Designing a small binder against flagellar FliJ

A lone phenylalanine sits among the leucines, isoleucines and charged side chains of a helical surface on FliJ, a flagellar protein from Erythrobacteraceae. That surface is our target site. Every structure and effect described here is a model's prediction, untested by experiment.

The target sequence is: MPRRKLDRLDRLARLRRVEKLRAASQAAEAQGVHHKLLTLHQRSDEIARGLGQGGGAETGDDLLRRMAFASGLQTIRQETGAESRKAEGMARDAMAKLRAAERRHDVVGDQLLAEQRRVDAAAELRAASELARNLKSS

The starting binder, 92 residues with three helices, is: MKKLKKKFLKAVRKIVRSLKSENPSDGSSSTLSSILDKIGDQFERFLTETFDSAKSRISSGGSESSREAQLEIALHEPLIAALESIKKLLSA

Modelled complex:
Amino acid sequence: MPRRKLDRLDRLARLRRVEKLRAASQAAEAQGVHHKLLTLHQRSDEIARGLGQGGGAETGDDLLRRMAFASGLQTIRQETGAESRKAEGMARDAMAKLRAAERRHDVVGDQLLAEQRRVDAAAELRAASELARNLKSS
Amino acid sequence: MKKLKKKFLKAVRKIVRSLKSENPSDGSSSTLSSILDKIGDQFERFLTETFDSAKSRISSGGSESSREAQLEIALHEPLIAALESIKKLLSA
Repeated sequence: MPRRKLDRLDRLARLRRVEKLRAASQAAEAQGVHHKLLTLHQRSDEIARGLGQGGGAETGDDLLRRMAFASGLQTIRQETGAESRKAEGMARDAMAKLRAAERRHDVVGDQLLAEQRRVDAAAELRAASELARNLKSS
Repeated sequence: MKKLKKKFLKAVRKIVRSLKSENPSDGSSSTLSSILDKIGDQFERFLTETFDSAKSRISSGGSESSREAQLEIALHEPLIAALESIKKLLSA
């Protein structure tokens, strides 16, 4: 039955759209996490340099406090860099899944359009056949 | 003096809390949240030590308002600018 196939394709198209929207949301989240970690990693040097350049050191204790703070930030910077590389991989994978979901959605959309054309053509042929039969019987 | 120190510590905590709430997610948010906590802890420790040290160094010849203004200027570039940079980058 042509209408049953159209109904099944339409339901599949709706499913593929939901899958695409979910994959897009997950890719955006993964890209956001990667961007924030990368930015924090890149800016950690600016934060450390700003503390090293902030006014002349008043005492040796001032210098030691600034060096200890910079050292603590350096350790965090190294951790942030490692997590940024991990998040980059996750964002790449999420983007690949989104592209796959987009392809699946597009394939079903094309199938739905093709099936609609077949149904319309069959309806036109039936109408022409009915007209020809009616003309012959008269 | 104590008012100014509390104000800066409160600002650090508020920025960290705000950034953590803007990035809630299942697995990945725990890593970013942990890094933000560690950064916040470093800032709070440094602020506390810097205020305590600067309080003992600032001349008692000026008023309390003058000493607070001098301390705010000394901390503005390395701490407030760094905090604002982190806030801008993570809010983009």

Binder helix 2 provides most of the initial contacts, running from the target's E83 past that phenylalanine, F69, to R65. Each design makes swaps in the binder and is compared with the parent sequence, meaning the best one so far.

We begin with I35V+E77K, and predicted affinity is lower. Binder I35 rests against the target's T80 and E83, while E77, in helix 3, has no regular partner. The variant cannot be placed reliably. Valine's shorter reach may be responsible, though the swaps are not separated here.

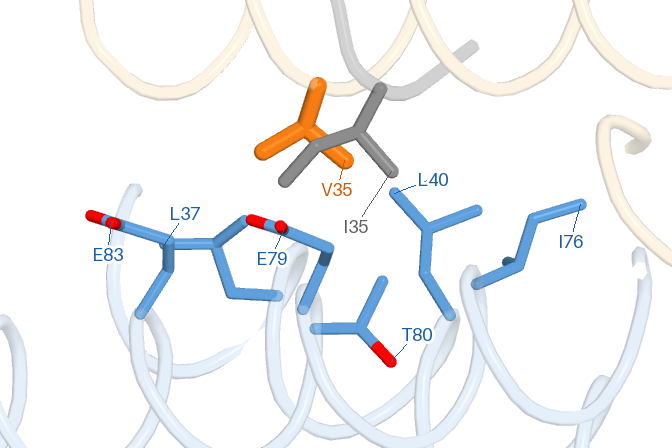
I35V near target I76, E79, T80 and E83, with the old side chain gray, the new one orange and target residues blue. These views use one predicted model apiece and draw its polar contacts as dashes; the text goes by what most predictions agree on, which may be fewer bonds.

With E49W+L79F, predicted binding is about the same. In helix 2, glutamate 49 lies against target R65; tryptophan also reaches L64 and A68 and hydrogen-bonds to D61. Binder S53, however, loses its hydrogen bond to R65, and position 79 gives up a faint contact. A broader footprint need not bring a gain.

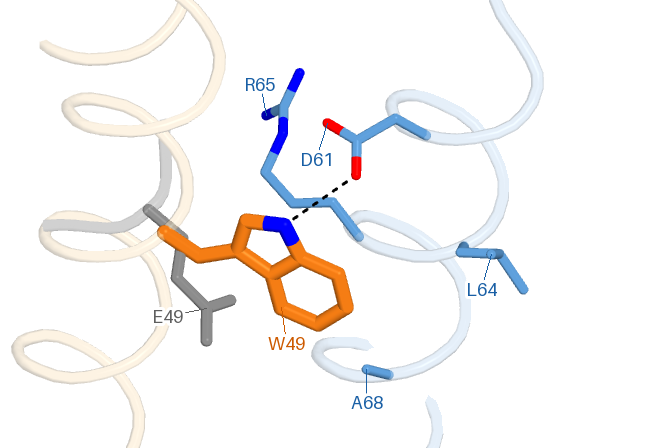
E49W with target D61, L64, R65 and A68.

F46S+P78A makes predicted binding far weaker. Binder F46 covers the target's R65, R66 and F69, whereas P78 only grazes L51. No dependable complex emerges. The likelier cause is the missing ring, since serine offers little surface to an aromatic neighbor or an arginine's stalk.

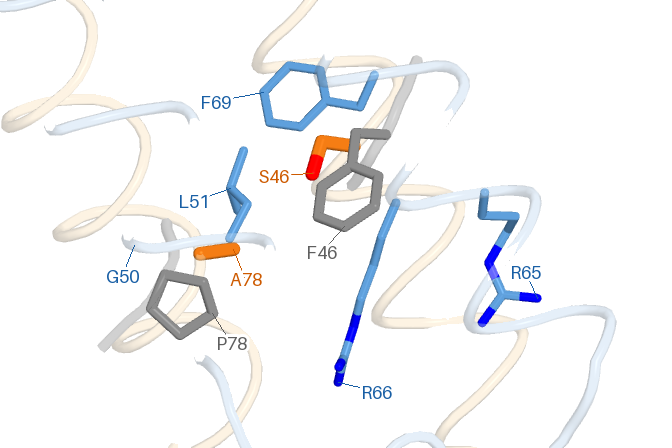
F46S+P78A laid onto the parent's pose, with target L51, R65, R66 and F69.

For S28P+D41E, predicted affinity hardly moves. The binder's loop residue S28 brushes target E29 and V33, and proline does not. Position 41 has no lasting contact with either acid, so both positions look peripheral.

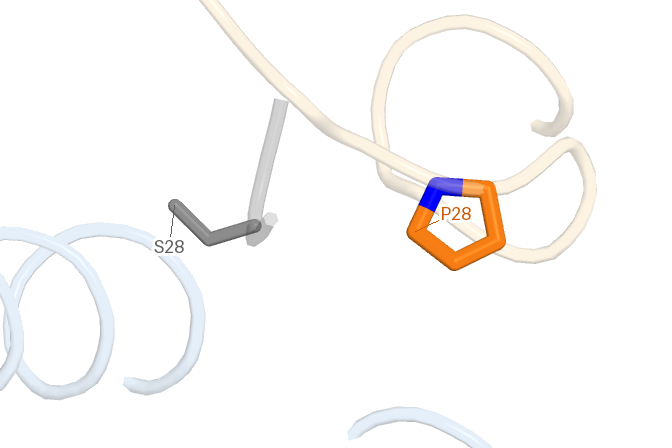
S28P, with the old binder laid onto the new pose and no target residue close enough to draw.

Next comes Q42P+E49L, with far lower predicted affinity. Binder Q42 lies against target F69 and G72, and E49 against R65; the variant's placement is uncertain. Proline lacks the backbone hydrogen that a helix needs, so it may disrupt helix 2.

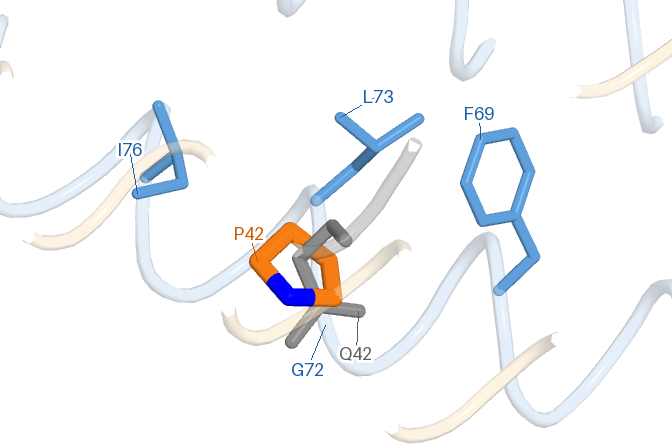
Q42P with target F69, G72, L73 and I76.

N23R+K38Y leaves predicted binding much weaker. At the end of helix 1, N23 hydrogen-bonds to target K36, while binder K38 touches I76 and forms a salt bridge with E79. The new contacts are unresolved, but arginine could repel K36, and tyrosine cannot supply a salt bridge.

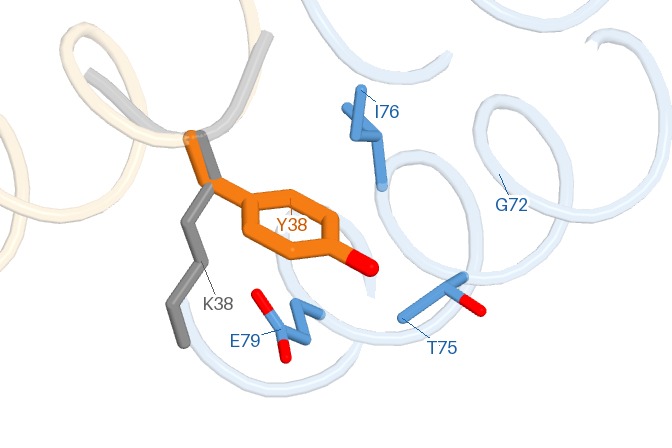
K38Y with target G72, T75, I76 and E79.

With I39E+L89H, predicted affinity is roughly unchanged. Binder I39 meets target L40 and I76, and L89 meets R43. Neither replacement keeps a steady contact, and the binder sits differently. This result therefore says little about whether the original arrangement tolerates polar residues there.

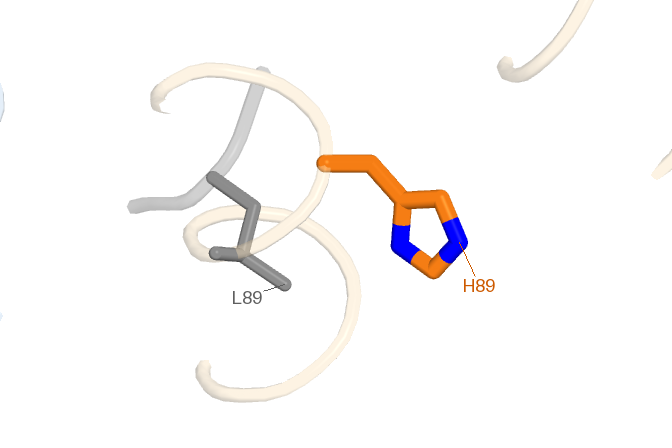
L89H, with the old binder laid onto the new pose and no target residue close enough to draw.

Q42I+P78M gives weaker predicted binding. Again the swaps replace the glutamine beside target F69 and G72 and the proline at the edge of L51, and no trustworthy pose results. Isoleucine branches near the backbone and may fit poorly where a slender glutamine lies.

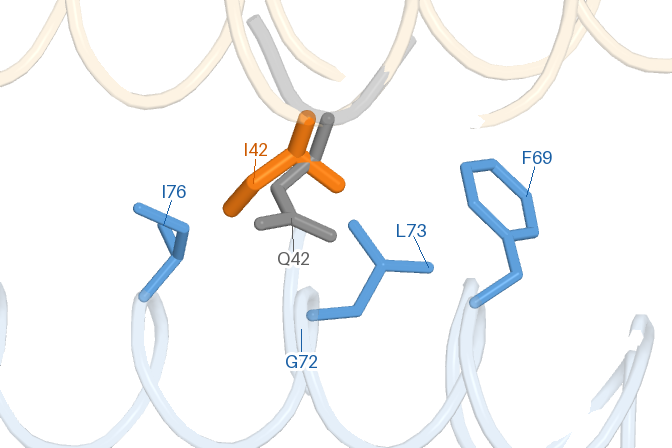
Q42I with target F69, G72, L73 and I76.

After E49Q+L90F, predicted binding stays level. Glutamine still lies against target R65, suggesting that the negative charge at binder position 49 is dispensable. In helix 3, L90 skims target K36, while phenylalanine reaches L40 without evident benefit.

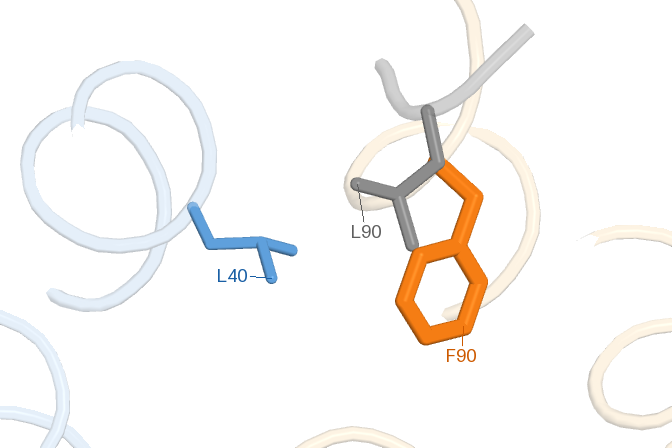
L90F near target L40, with the old binder laid onto the new pose.

Predicted affinity for L32Q+L90F is lower. Binder L32 normally nestles against target K36 and L37, and the variant has no well-defined position. Since L90F was just tolerated, suspicion falls on glutamine, a polar amide offered to a leucine and a lysine's hydrocarbon stalk.

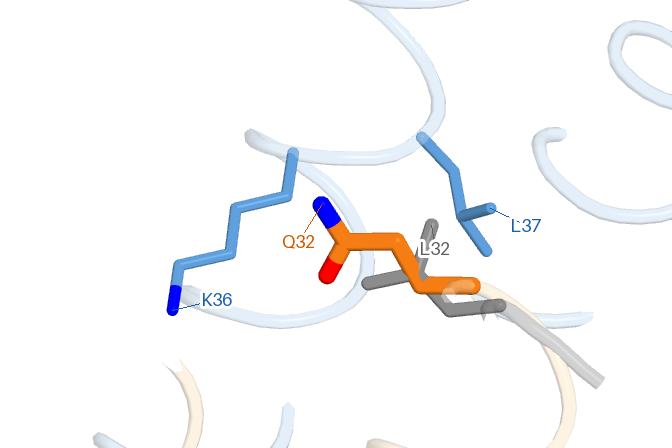
L32Q with target K36 and L37.

N23F+S53R has little effect on predicted binding. Phenylalanine keeps contact with target K36 but loses the asparagine's hydrogen bond. Arginine 53 trades a hydrogen bond to target R65 for a salt bridge with D61, while putting positive charge near R65. These effects may offset one another.

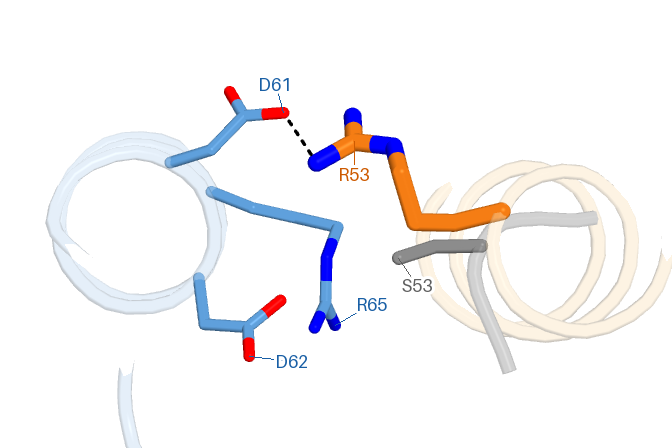
S53R with target D61, D62 and R65.

With Q42S+L90G, predicted affinity is much lower. Both side chains shrink, one facing target F69 and G72, the other just reaching K36, and the complex is poorly defined. Serine may be too short, and glycine may loosen helix 3.

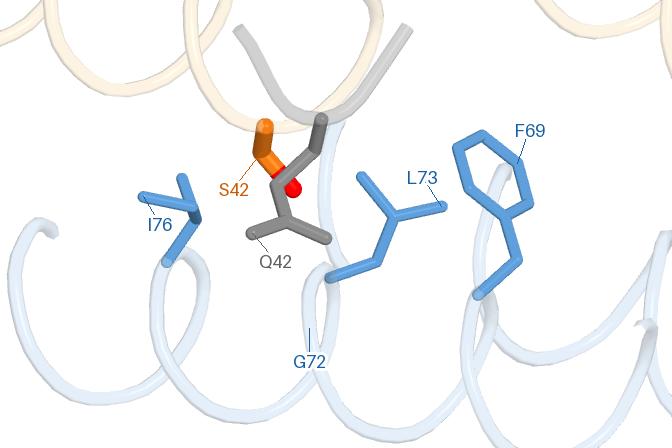
Q42S with target F69, G72, L73 and I76.

For N23F+E77K, predicted affinity is higher. Phenylalanine again lies against target K36 in place of the hydrogen-bonding asparagine, position 77 still has no consistent partner, and binder L90 picks up T39. Each swap has appeared before without a gain, and these contacts do not clearly explain this one. Both are carried forward in the new parent sequence.

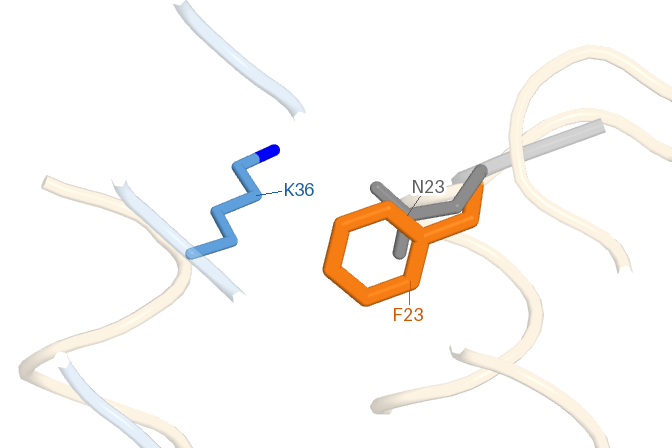
N23F with target K36.

I35V+K38R makes predicted binding far weaker. These helix 2 neighbors face target T80 and E83, and I76 and E79, respectively. The variant finds no reliable pose even though the positive charge is retained, so side-chain shape probably matters along this stretch.

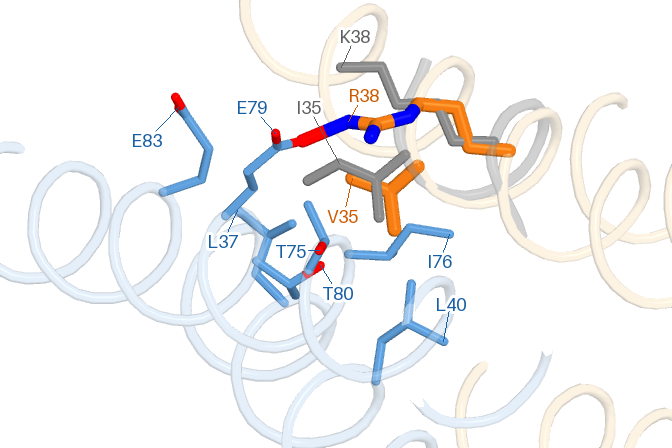
I35V+K38R with target I76, E79, T80 and E83.

With P24L+K88Y, predicted binding is far stronger. Neither original residue has a stable contact. Leucine 24 only grazes target K36, but tyrosine 88, in helix 3, lies against R43 and I47, with a hydrogen bond to E46 and a backbone hydrogen bond to R43. The binder shifts: its F23 gains L40 and a backbone hydrogen bond to K36, and its S53 bonds to D61. Tyrosine suits this mixed polar and greasy patch, but removing proline may also let the end of helix 1 settle. The pair joins the parent sequence.

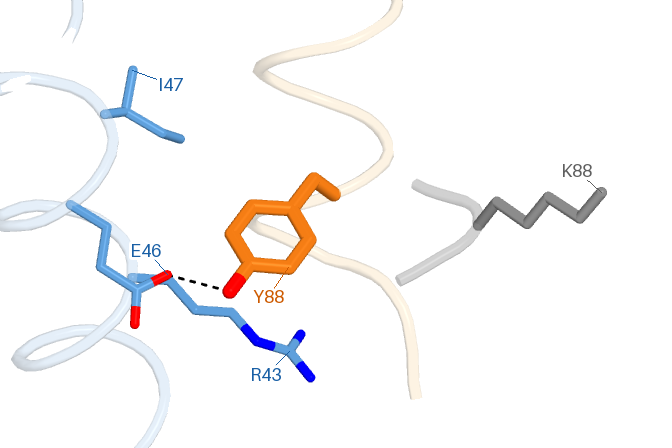
K88Y with target R43, E46 and I47, the old binder laid onto the new pose.

K38R+F46S gives lower predicted affinity. Arginine keeps the salt bridge to target E79 but not lysine's snug contact. Serine 46 still touches F69 but loses R65, and binder S53 loses its bond to D61. Both swaps appear to thin the packing along helix 2.

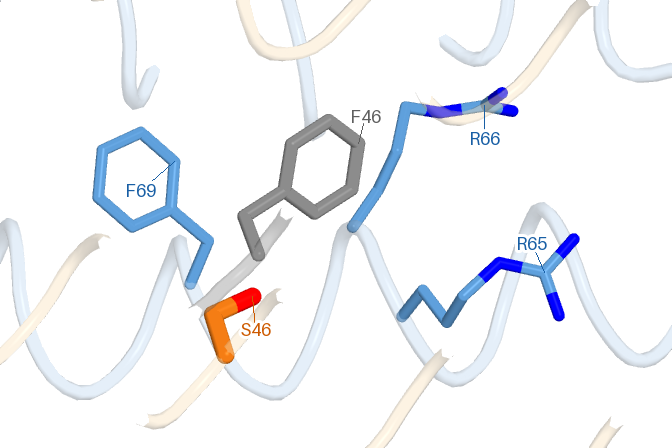
F46S with target R65, R66 and F69.

Predicted binding with L24M+I35Y is weaker. Methionine, like leucine, scarcely reaches target K36. Tyrosine meets the same E79, T80 and E83 as isoleucine, but binder K38 no longer packs against E79. The larger ring may crowd its neighbor.

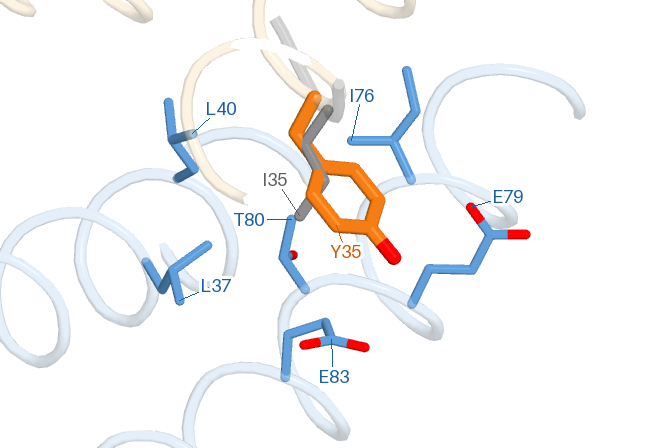
I35Y with target I76, E79, T80 and E83.

For S29M+I35V, predicted affinity is lower. In the binder's loop, methionine extends serine's contact with target V33 to G32 and K36. Valine, however, leaves E79, T80 and E83 for L37, and binder T31 loses E83. Together with the tyrosine result, this suggests that isoleucine's size suits position 35.

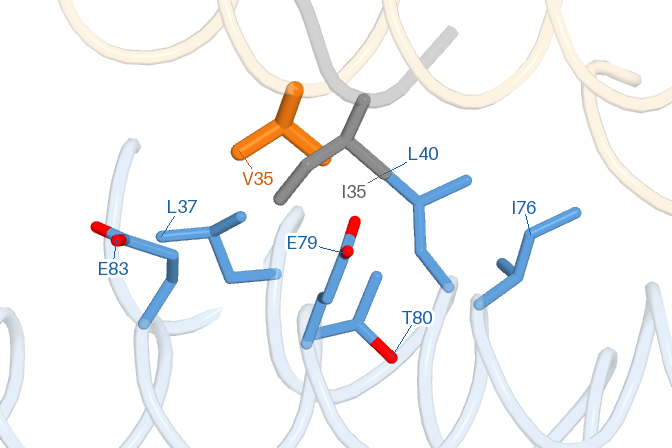
I35V with target L37, E79, T80 and E83.

Y88K+S91A leaves predicted binding about the same. The restored lysine touches only target E46, and alanine loses serine's hydrogen bonds to R43, while binder E22 gains a salt bridge to R43. Tyrosine thus seems replaceable, which hints that P24L contributed to the earlier gain. The parent sequence stays.

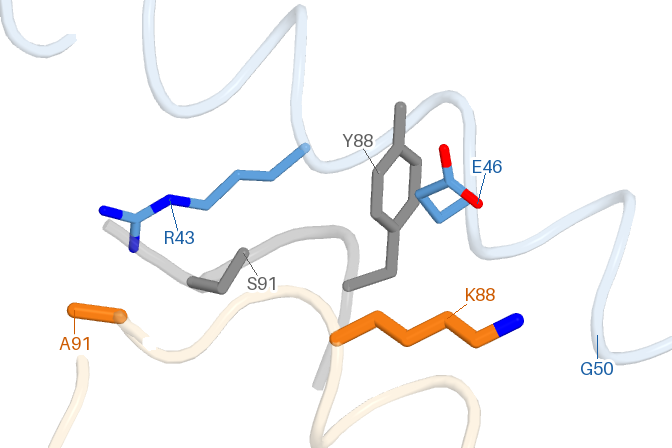
Y88K+S91A with target R43, E46 and G50, the old binder laid onto the new pose.

The best design overall carries N23F+P24L+E77K+K88Y. Its predicted affinity is far higher than that of the start, and its interface is modelled with confidence.

Its sequence is: MKKLKKKFLKAVRKIVRSLKSEFLSDGSSSTLSSILDKIGDQFERFLTETFDSAKSRISSGGSESSREAQLEIALHKPLIAALESIKYLLSA

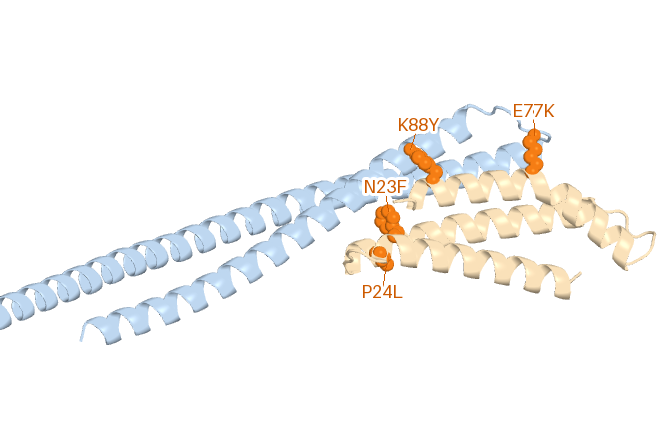
The final complex, with the target pale blue, the binder pale orange and side chains that differ from the start as orange spheres.

What does this target want? The predictions favor an intact helix 2 with well-fitted nonpolar side chains: leucine at 32 against target K36 and L37, isoleucine at 35 against T80 and E83, and phenylalanine at 46 against R65 and F69. They also favor lysine at 38 for target E79 and glutamine at 42 over G72. Binder I39 and L89 cover target L40, though their necessity is unsettled.

At the edges, the predictions favor F23 and L24 near target K36, in company with K77, and hydrogen-bonding partners for R43, where Y88 is one option. Binder position 49 is permissive. Since all swaps come in pairs, individual blame remains an inference, but the predictions argue against polar residues at 32, valine or tyrosine at 35, arginine or tyrosine at 38, proline, isoleucine or serine at 42, and serine at 46.